# Designing a minibinder for a Butyrivibrio ANTAR domain protein

The target is an ANTAR domain protein from Butyrivibrio: MENVVVVFPKLDDGNKIKAVLVKNGINVDYVCTSGAQALEYVNKLNEGIVVCSYRFTDMYYTQLKEDLPDGFEMLLVASKGHWLDGEDTHIIKIGTPLKIFDLLNTVHMMFEAQTRRRKKDRVVPKFRTEEDRKVIKEAKSVLMDRNNMSESEAHAYLQKCSMDSGNSLVETAGMVICLYRC

The starting binder is: QTLEELFEEFLEALQQARSEREFRRIMEYYMREMRRRFPSRESFLRMLEEFLRYYRYFRRRFFRQ

Predicted structure:
């Protein structure tokens, strides 16, 4: 839900950032020293924040930003002399020396913004592929037949289960089918 | 054995799982046993909600390595 990947070329610096965040109730999923590692880790997560320096063992933050998947936003911690990007890259920046208050406030603001976007997307759900639509349709049929629901009731129930459990609508539908076939 | 007791047994088994494959095998076993022993409409929805509650948690656990 609130995921953080920390990327600094010196592991000690990344661990200090992690310690501050964790001490203040913010989970840190991974700490690493390279952009390649960071990309591997963010692809295991669905959304979150990358907190990073201007460069790593293998690349600059601008290269990492270009390759970040949707759902990940970047927080750069670096002096102004190291700000390589223009204003239109949508990278949030904190200067050095780092003030803990600024780090915490900024991370909280970034998570709050992600939460607002997630709620907006839930209001207008979208199917992603034809296979996904078939799975959801089959799960609705199971609920309609076994639990005497209307199509609209089955759809609403799947959405509620998805929201309550934190699983996607397709994953929720898949569970219905698996439990039914057992 | 009640449905709640069977879920407690399921949770204990999940704590011993060492891989995603082992997790899936345990899930499928307990889905089959619970479905067989508790065939009512109310039990089906109850089971669904509980399995969903644990699925994401345990799935994330195995993908965080």
């Amino acid at each position: 839900m609130e995921n953080v990947v920390v990327v600094f070329p010196k592991l000690d610096d990344g661990n200090k950032i992690k310690a501050v965040l964790v001490k203040n109730g913010i989970n840190v999923d991974y700490v690493c020293t390279s952009g390649a590692q960071a990309l591997e880790y963010v692809n295991k997560l669905n959304e979150g924040i990358v907190v990073c320096s201007y460069r790593f063992t293998d690349m600059y933050y601008t290269q990492l930003k270009e390759d970040l998947p949707d759902g990940f936003e970047m927080l750069l911690v670096a002096s102004k002399g190291h700000w390589l990007d223009g204003e239109d890259t949508h990278i949030i920046k904190i200067g050095t020396p780092l003030k803990i208050f600024d780090l915490l406030n900024t991370v909280h603001m970034m998570f709050e913004a992600q939460t607002r976007r997630r709620k907006k997307d839930r209001v207008v759900p979208k199917f992603r592929t034809e296979e996904d639509r078939k799975v959801i349709k089959e799960a609705k049929s199971v609920l309609m037949d076994r639990n005497n629901m209307s199509e609209s009731e089955a759809h609403a129930y799947l959405q509620k289960c998805s929201m309550d459990s934190g699983n996607s609508l397709v994953e929720t539908a898949g569970m219905v089918i698996c439990l039914y076939r057992c | 054995q009640t449905l709640e007791e069977l879920f407690e047994e399921f949770l204990e088994a999940l704590q011993q799982a060492r891989s995603e494959r082992e997790f899936r095998r345990i899930m499928e076993y307990y889905m089959r046993e619970m479905r067989r022993r508790f065939p009512s409409r109310e039990s089906f929805l109850r089971m669904l909600e509980e399995f969903l509650r644990y699925y994401r948690y345990f799935r994330r656990r195995f993908f965080r390595q």

Every structure and binding outcome here is a prediction, with no experimental measurement behind it.

1. The starting binder is the first reference, the design to beat. Its Arg41 hydrogen-bonds to target Arg146 and Asn147, and its Leu45 rests on target Asn147, Met149 and Tyr157. True or false: with R41F and L45Q, it no longer binds as well? True, predicted binding is weaker, and the reference stays. The binder shifts, with Phe41 against target Asn147 and Met149 and Gln45 against only Tyr157. Lost hydrogen bonds and reduced nonpolar packing may both contribute.

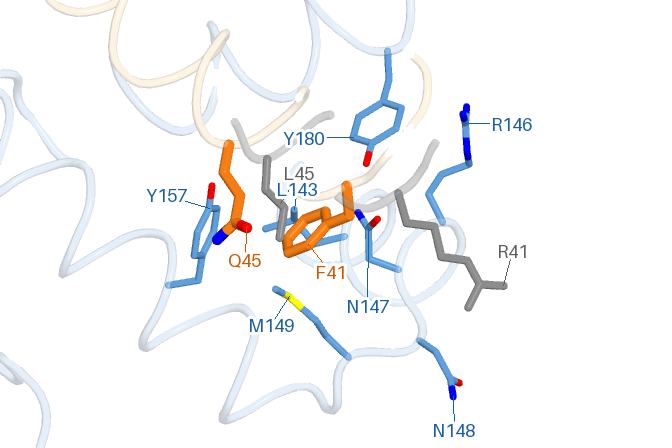
R41F and L45Q near target Arg146, Asn147, Met149 and Tyr157, with old side chains gray, new ones orange and target residues blue. Dashes in these pictures mark polar contacts in a single prediction; only those that persist from model to model count as bonds in the text.

2. Binder Phe44 nestles among target Val142, Arg146, Val176, Leu179 and Tyr180, while binder Leu52 meets target Cys161, Asn167, Thr172 and Met175. Binder Arg64 has no lasting contact. Do F44S, L52T and R64K strengthen, weaken or preserve binding? They weaken it greatly, by this estimate. No reliable bound arrangement emerges, probably because small polar side chains cannot fill these largely nonpolar sites.

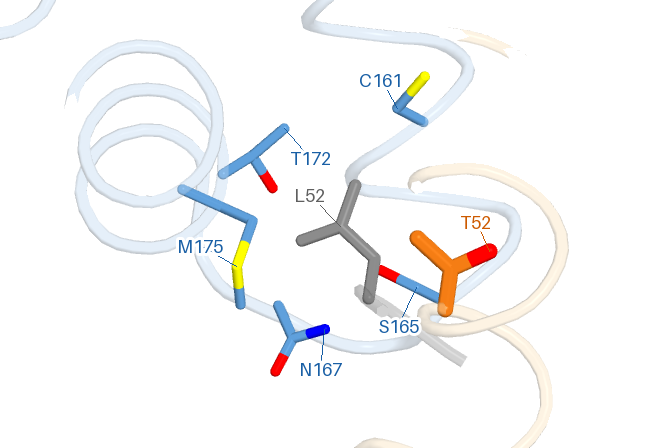
L52T laid onto the earlier pose, near target Cys161, Asn167, Thr172 and Met175.

3. Binder Arg35 hydrogen-bonds to the backbone of target Leu179 and touches Cys182, though it lies near the target's like-charged Arg146. Binder Glu49 hydrogen-bonds to target Tyr157. Would a variant with R35A, E49D and the loop replacement R64K outperform the reference? No, it is predicted to fall far short, with no dependable placement on the target. Alanine cannot make arginine's side-chain bond, and aspartate may be too short to reach the tyrosine.

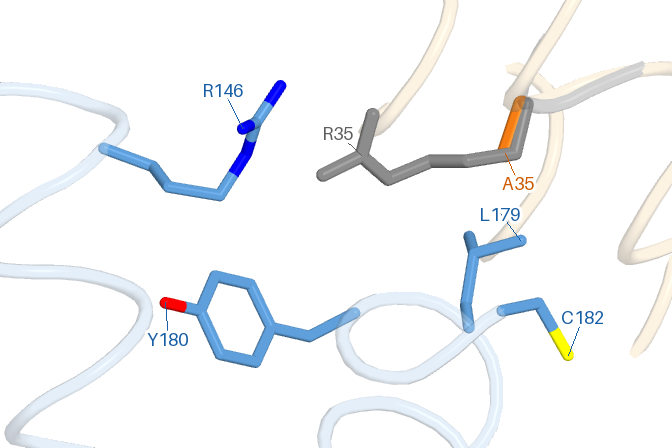
R35A laid onto the earlier pose, near target Arg146, Leu179, Tyr180 and Cys182.

4. Met31, in the binder's second helix, covers target Met175, Cys178, Leu179 and Cys182, whereas Glu12 in its first helix has no regular partner. True or false: E12R and M31A make binding worse? False; predicted binding is about the same, and the reference is retained. Ala31 touches only target Cys182, but the binder shifts, bringing its Arg32 onto that cysteine and its Leu48 onto target Leu179. These gains may offset the missing methionine.

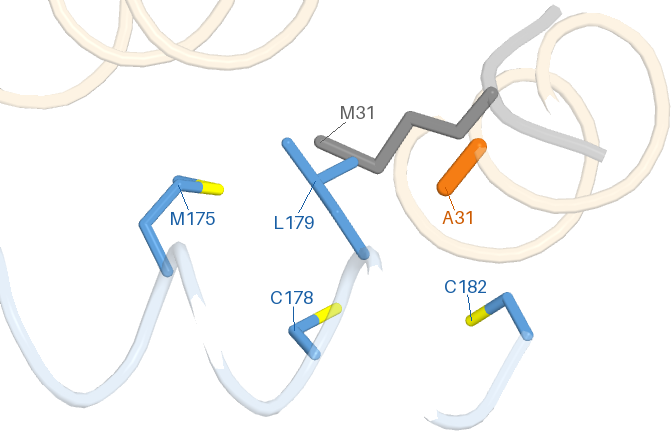
M31A beside target Met175, Cys178, Leu179 and Cys182.

5. In the binder's third helix, Met47 touches target Leu179, and Leu48 lies against target Tyr157, Met175 and Val176. What is your estimate for M47K with L48Y? Computed binding drops sharply, and the binder's position becomes uncertain. A charge beside the target's leucine and a bulky ring in a snug hydrophobic site are both plausible causes.

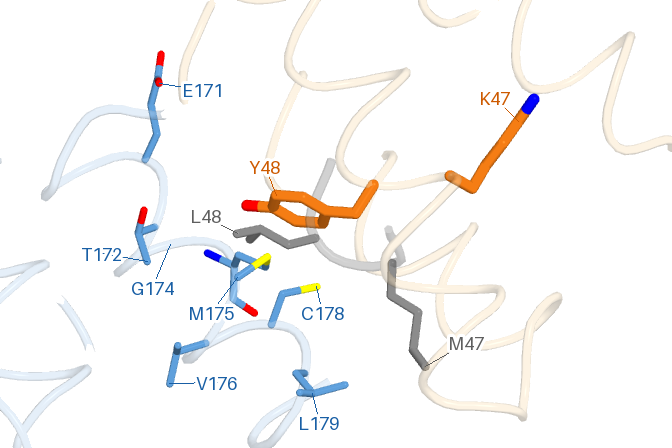
L48Y and M47K near target Thr172, Met175, Val176 and Leu179.

6. Binder Met31 and Phe44 both touch target Leu179, with the phenylalanine also reaching target Val142 and Val176. True or false: the M31R, F44Y variant would beat the reference? False, it is expected to do much worse, and no trustworthy complex results. Tyrosine adds only a hydroxyl, but burying one without a partner is costly. The new arginine may also suit this nonpolar surface poorly.

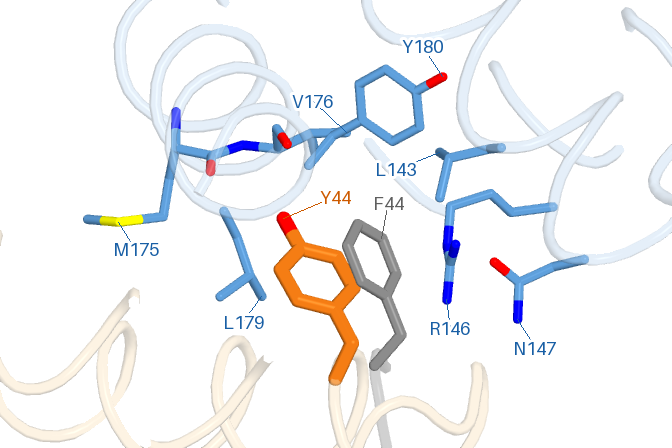
F44Y laid onto the earlier pose, among target Arg146, Val176, Leu179 and Tyr180.

7. Binder Leu11 and Glu12 make no persistent contact, while binder Arg41 bonds to target Arg146 and Asn147. With L11F, E12R and R41P, does binding fall below the reference? No, it is predicted to improve, and this variant becomes the reference. In a shifted pose, Phe11 reaches target Thr106, Arg12 sits near the target's like-charged Lys99, and Pro41 keeps the backbone bond to target Asn147. Proline may steady the start of the third helix, though the new phenylalanine contact could matter as much.

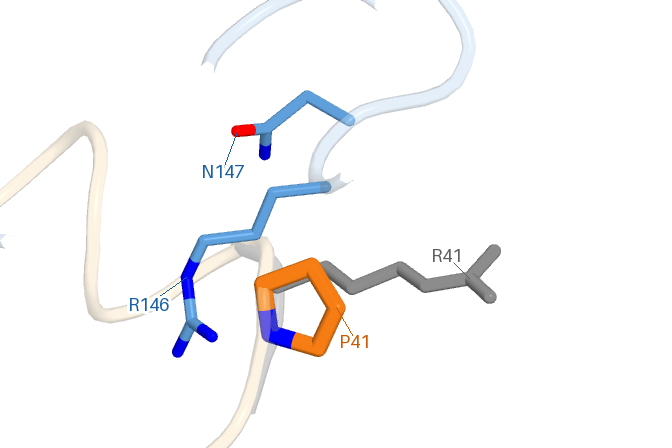
R41P near target Arg146 and Asn147, with the old binder laid onto the new pose.

8. Binder Met31 now touches target Cys178, Leu179 and Cys182, and binder Arg59 forms a salt bridge with target Glu171. Do M31A and R59K strengthen, weaken or preserve binding? They strengthen it, by this estimate, and both carry forward. Lys59 keeps the bridge and adds a hydrogen bond to target Asn167, while Ala31 retains only target Cys182. The binder resettles, its Glu28 and Arg35 engaging that cysteine and its Leu48 reaching target Leu179. Since M31A was part of a tie in variant 4, the gain may depend on the lysine or the changed background.

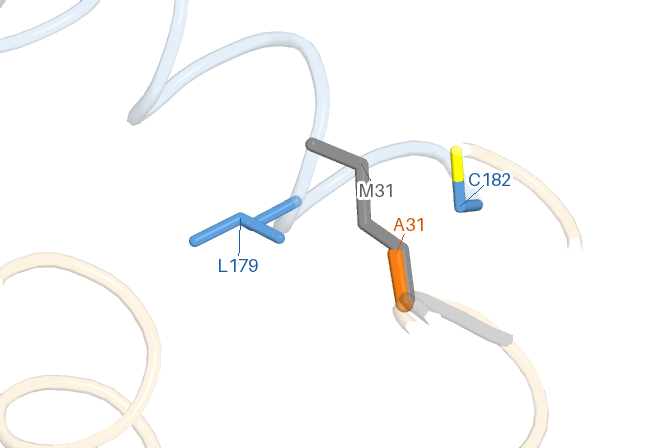
M31A near target Leu179 and Cys182, with the old binder laid onto the new pose.

9. Neither Ala17, in a binder loop, nor Glu50, in its third helix, consistently touches the target. True or false: the A17V, E50R variant would outperform the reference? True, it binds better in the prediction and becomes the new reference. Neither new side chain gains a stable partner on the target, so contacts do not explain the improvement.

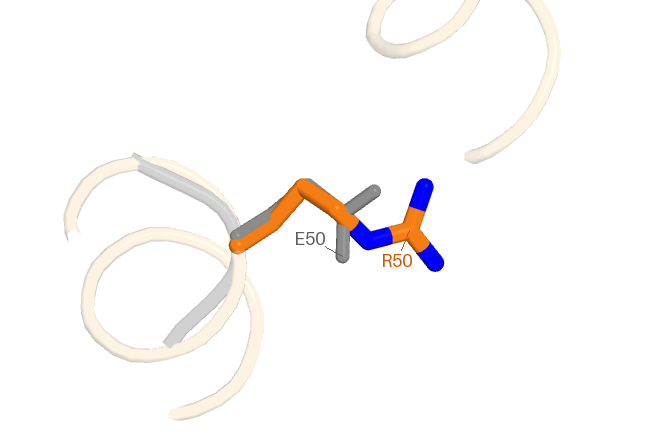
E50R, with no target residue close enough to be drawn.

10. Binder Arg32 leans on target Cys182, and binder Phe51 covers target Met175 and Leu179. True or false: R32T and F51I leave the binder behind the reference? True, modelled binding is weaker. Thr32 only grazes the cysteine, Ile51 keeps the same partners, and binder Tyr55 loses target Glu171. The smaller side chains probably cover the surface less fully, which new contacts elsewhere do not appear to make up for.

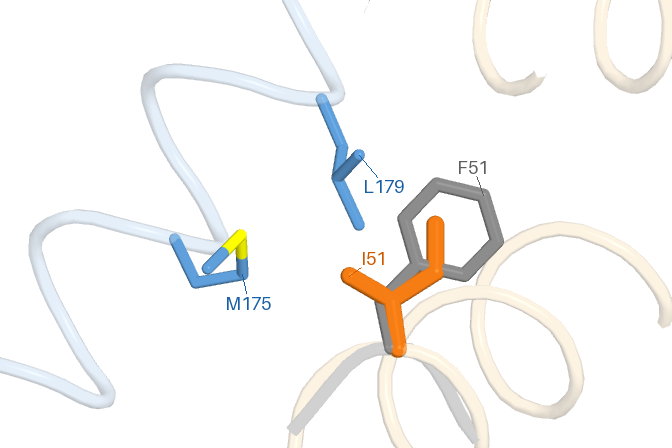
F51I against target Met175 and Leu179, with the old binder laid onto the new pose.

11. Binder Ser40, in a loop, brushes target Arg146, and binder Tyr55 rests on target Glu171 and Met175. How would you expect S40Q and Y55H to affect binding? They roughly preserve it, by this estimate, and the reference stands. Gln40 has no lasting contact. His55 keeps target Met175 and hydrogen-bonds to target Asn167, which binder Lys59 releases, while binder Arg60 pairs with target Asp70. Gains and losses seem to cancel.

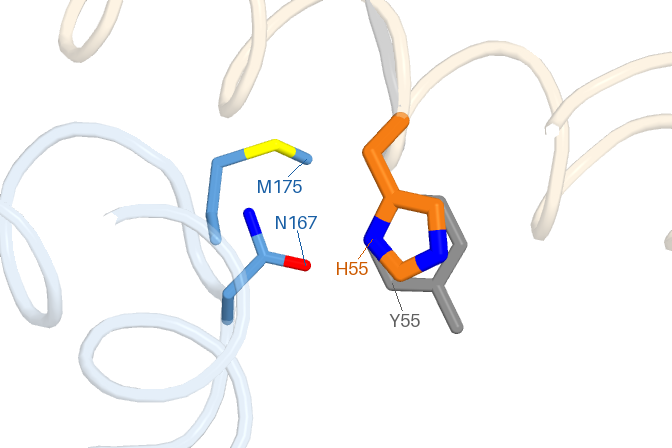
Y55H near target Asn167 and Met175, with the old binder laid onto the new pose.

12. Binder Ala31 touches target Cys182, binder Leu45 meets target Asn147, Met149 and Tyr157, and binder Leu52 meets target Asn167, Thr172 and Met175. Would A31S, L45P and L52R improve on the reference? No, predicted binding is far poorer, with no settled pose. Unlike position 41, position 45 lies past the helix's first turn, where proline disrupts backbone hydrogen bonding. Arginine at 52 may also bury a charge.

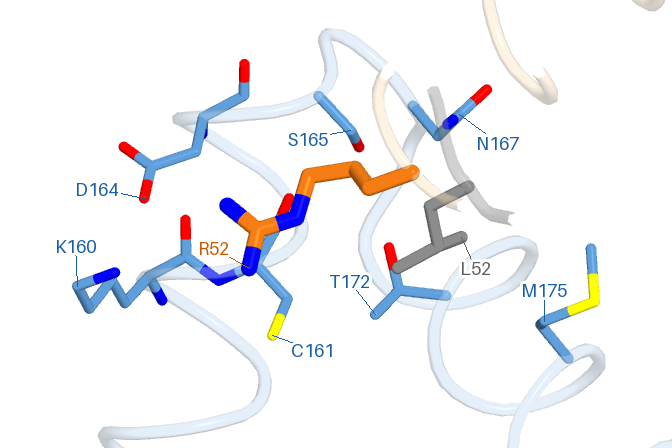
L52R laid onto the earlier pose, near target Cys161, Asp164, Asn167 and Met175.

13. Binder Glu28 touches target Cys182, and binder Phe44 still sits among target Val142, Arg146, Val176, Leu179 and Tyr180. True or false: with E28Q and F44M, the binder no longer matches the reference? True, it is predicted to bind less well. Met44 keeps only target Leu179 and Tyr180, Gln28 skims target Cys178 and Cys182, and binder Arg35 loses its bond to target Tyr180. Hydrophobicity alone may be insufficient at 44 without the ring's breadth.

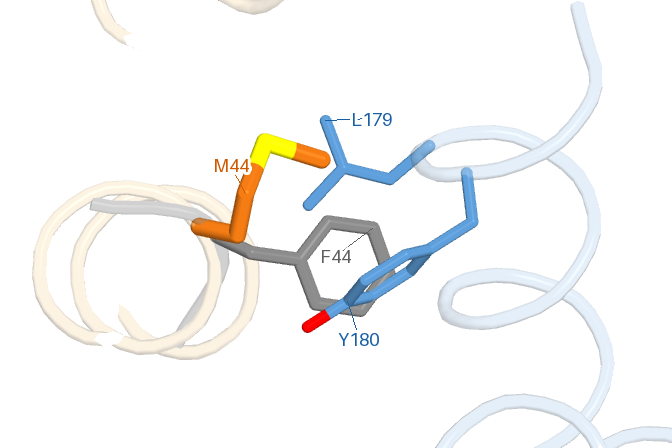
F44M near target Leu179 and Tyr180, with the old binder laid onto the new pose.

14. Binder Arg35 now hydrogen-bonds to the backbone of target Leu179, Tyr180 and Cys182, while binder Leu52 fits against target Asn167, Thr172 and Met175. Do R35M and L52Y strengthen, weaken or preserve binding? They weaken it severely, by this estimate, leaving the binding geometry unresolved. Methionine removes the like charge near target Arg146 but cannot donate arginine's hydrogen bonds, and tyrosine may be too large for the leucine's site.

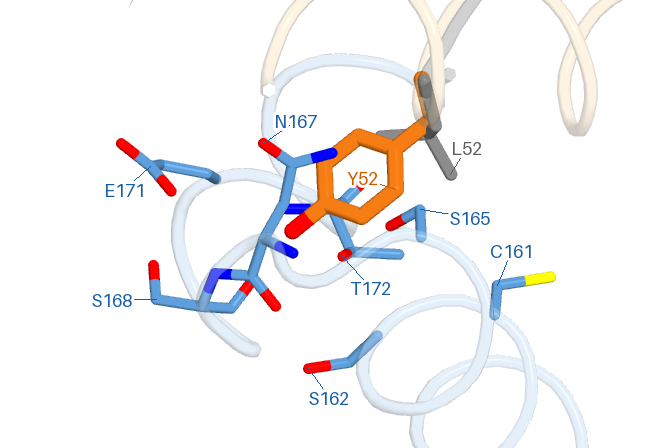
L52Y laid onto the earlier pose, near target Cys161, Asn167, Glu171 and Thr172.

15. Binder Ala31 sits by target Cys182, binder Leu45 by target Met149 and Tyr157, and binder Leu52 by target Thr172 and Met175. True or false: the A31L, L45F, L52F variant would outperform the reference? False, it is computed to do far worse and cannot be placed reliably. All the replacements are nonpolar but larger, which suggests crowding. Position 31 has already held a methionine, so the rings are the likelier cause.

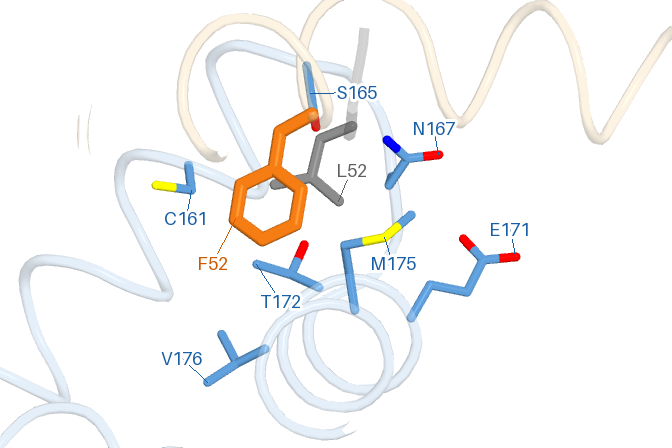
L52F laid onto the earlier pose, near target Cys161, Asn167, Thr172 and Met175.

16. Binder Met27 and Tyr55 both touch target Met175, and the tyrosine also meets target Glu171. Do M27F and Y55F leave binding below the reference? Yes, far below in the prediction. Phe27 spreads over target Met175, Cys178 and Leu179, Phe55 keeps only Met175, and binder Leu52 trades packing on target Asn167 for Cys161. Added bulk or the missing hydroxyl may disturb the fit, but these modest changes hardly explain so large a loss.

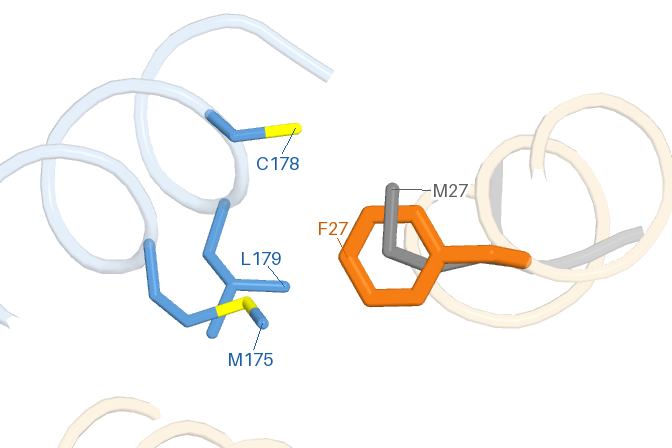
M27F near target Met175, Cys178 and Leu179, with the old binder laid onto the new pose.

17. Binder Leu45 lies against target Asn147, Met149 and Tyr157, and binder Arg56 hydrogen-bonds to the backbone of target Ser165. What is your estimate for L45S with R56Y? Predicted binding weakens greatly. Ser45 scarcely reaches target Asn147 and Tyr157, Tyr56 rests on target Gly166 without the hydrogen bond, and binder Phe44 loses target Val142. The third helix probably loosens at both sites.

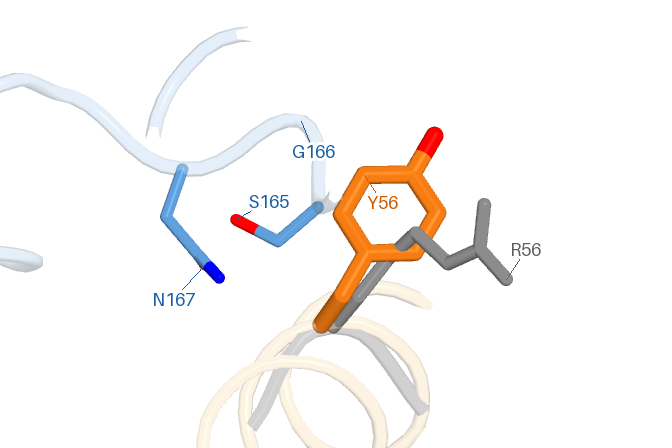
R56Y near target Ser165, Gly166 and Asn167, with the old binder laid onto the new pose.

The best design is variant 9, predicted to bind far better than the start, with a confidently modelled interface. It carries L11F, E12R, A17V, M31A, R41P, E50R and R59K: QTLEELFEEFFRALQQVRSEREFRRIMEYYAREMRRRFPSPESFLRMLERFLRYYRYFKRRFFRQ

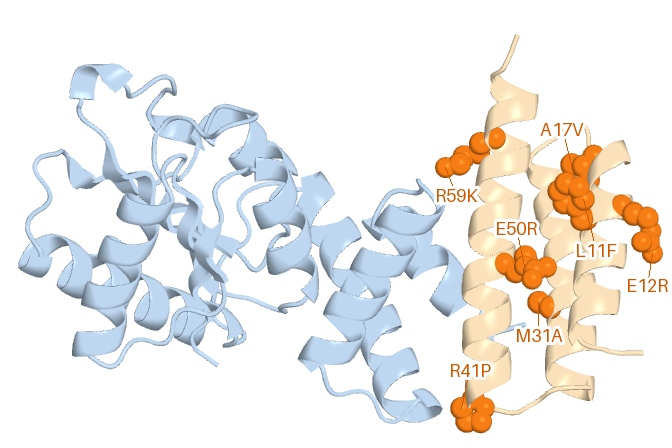
The final complex, with the target pale blue, the binder pale orange and side chains that differ from the start as orange spheres.

The predictions favor a binder whose third helix lays a closely fitted hydrophobic face over target Met175, Val176, Leu179 and their neighbors. Because replacements always came in groups, each position's preference is an inference. Binder Phe44, Leu45 and Leu52 appear central, since every variant that changed one fared worse, and binder Met47, Leu48 and Phe51 complete the face.

Around that core, the predictions favor polar side chains with enough reach: binder Arg35 for the backbone at the target's C-terminal end, Glu49 for target Tyr157, Arg56 for target Ser165, and Lys59 for target Glu171 and Asn167. The binder accommodates alanine at 31, proline at 41, and tyrosine or histidine at 55, and it is safest with methionine at 27. The predictions argue against charged or small polar side chains in the core, aromatic rings in place of its leucines, and proline inside the third helix.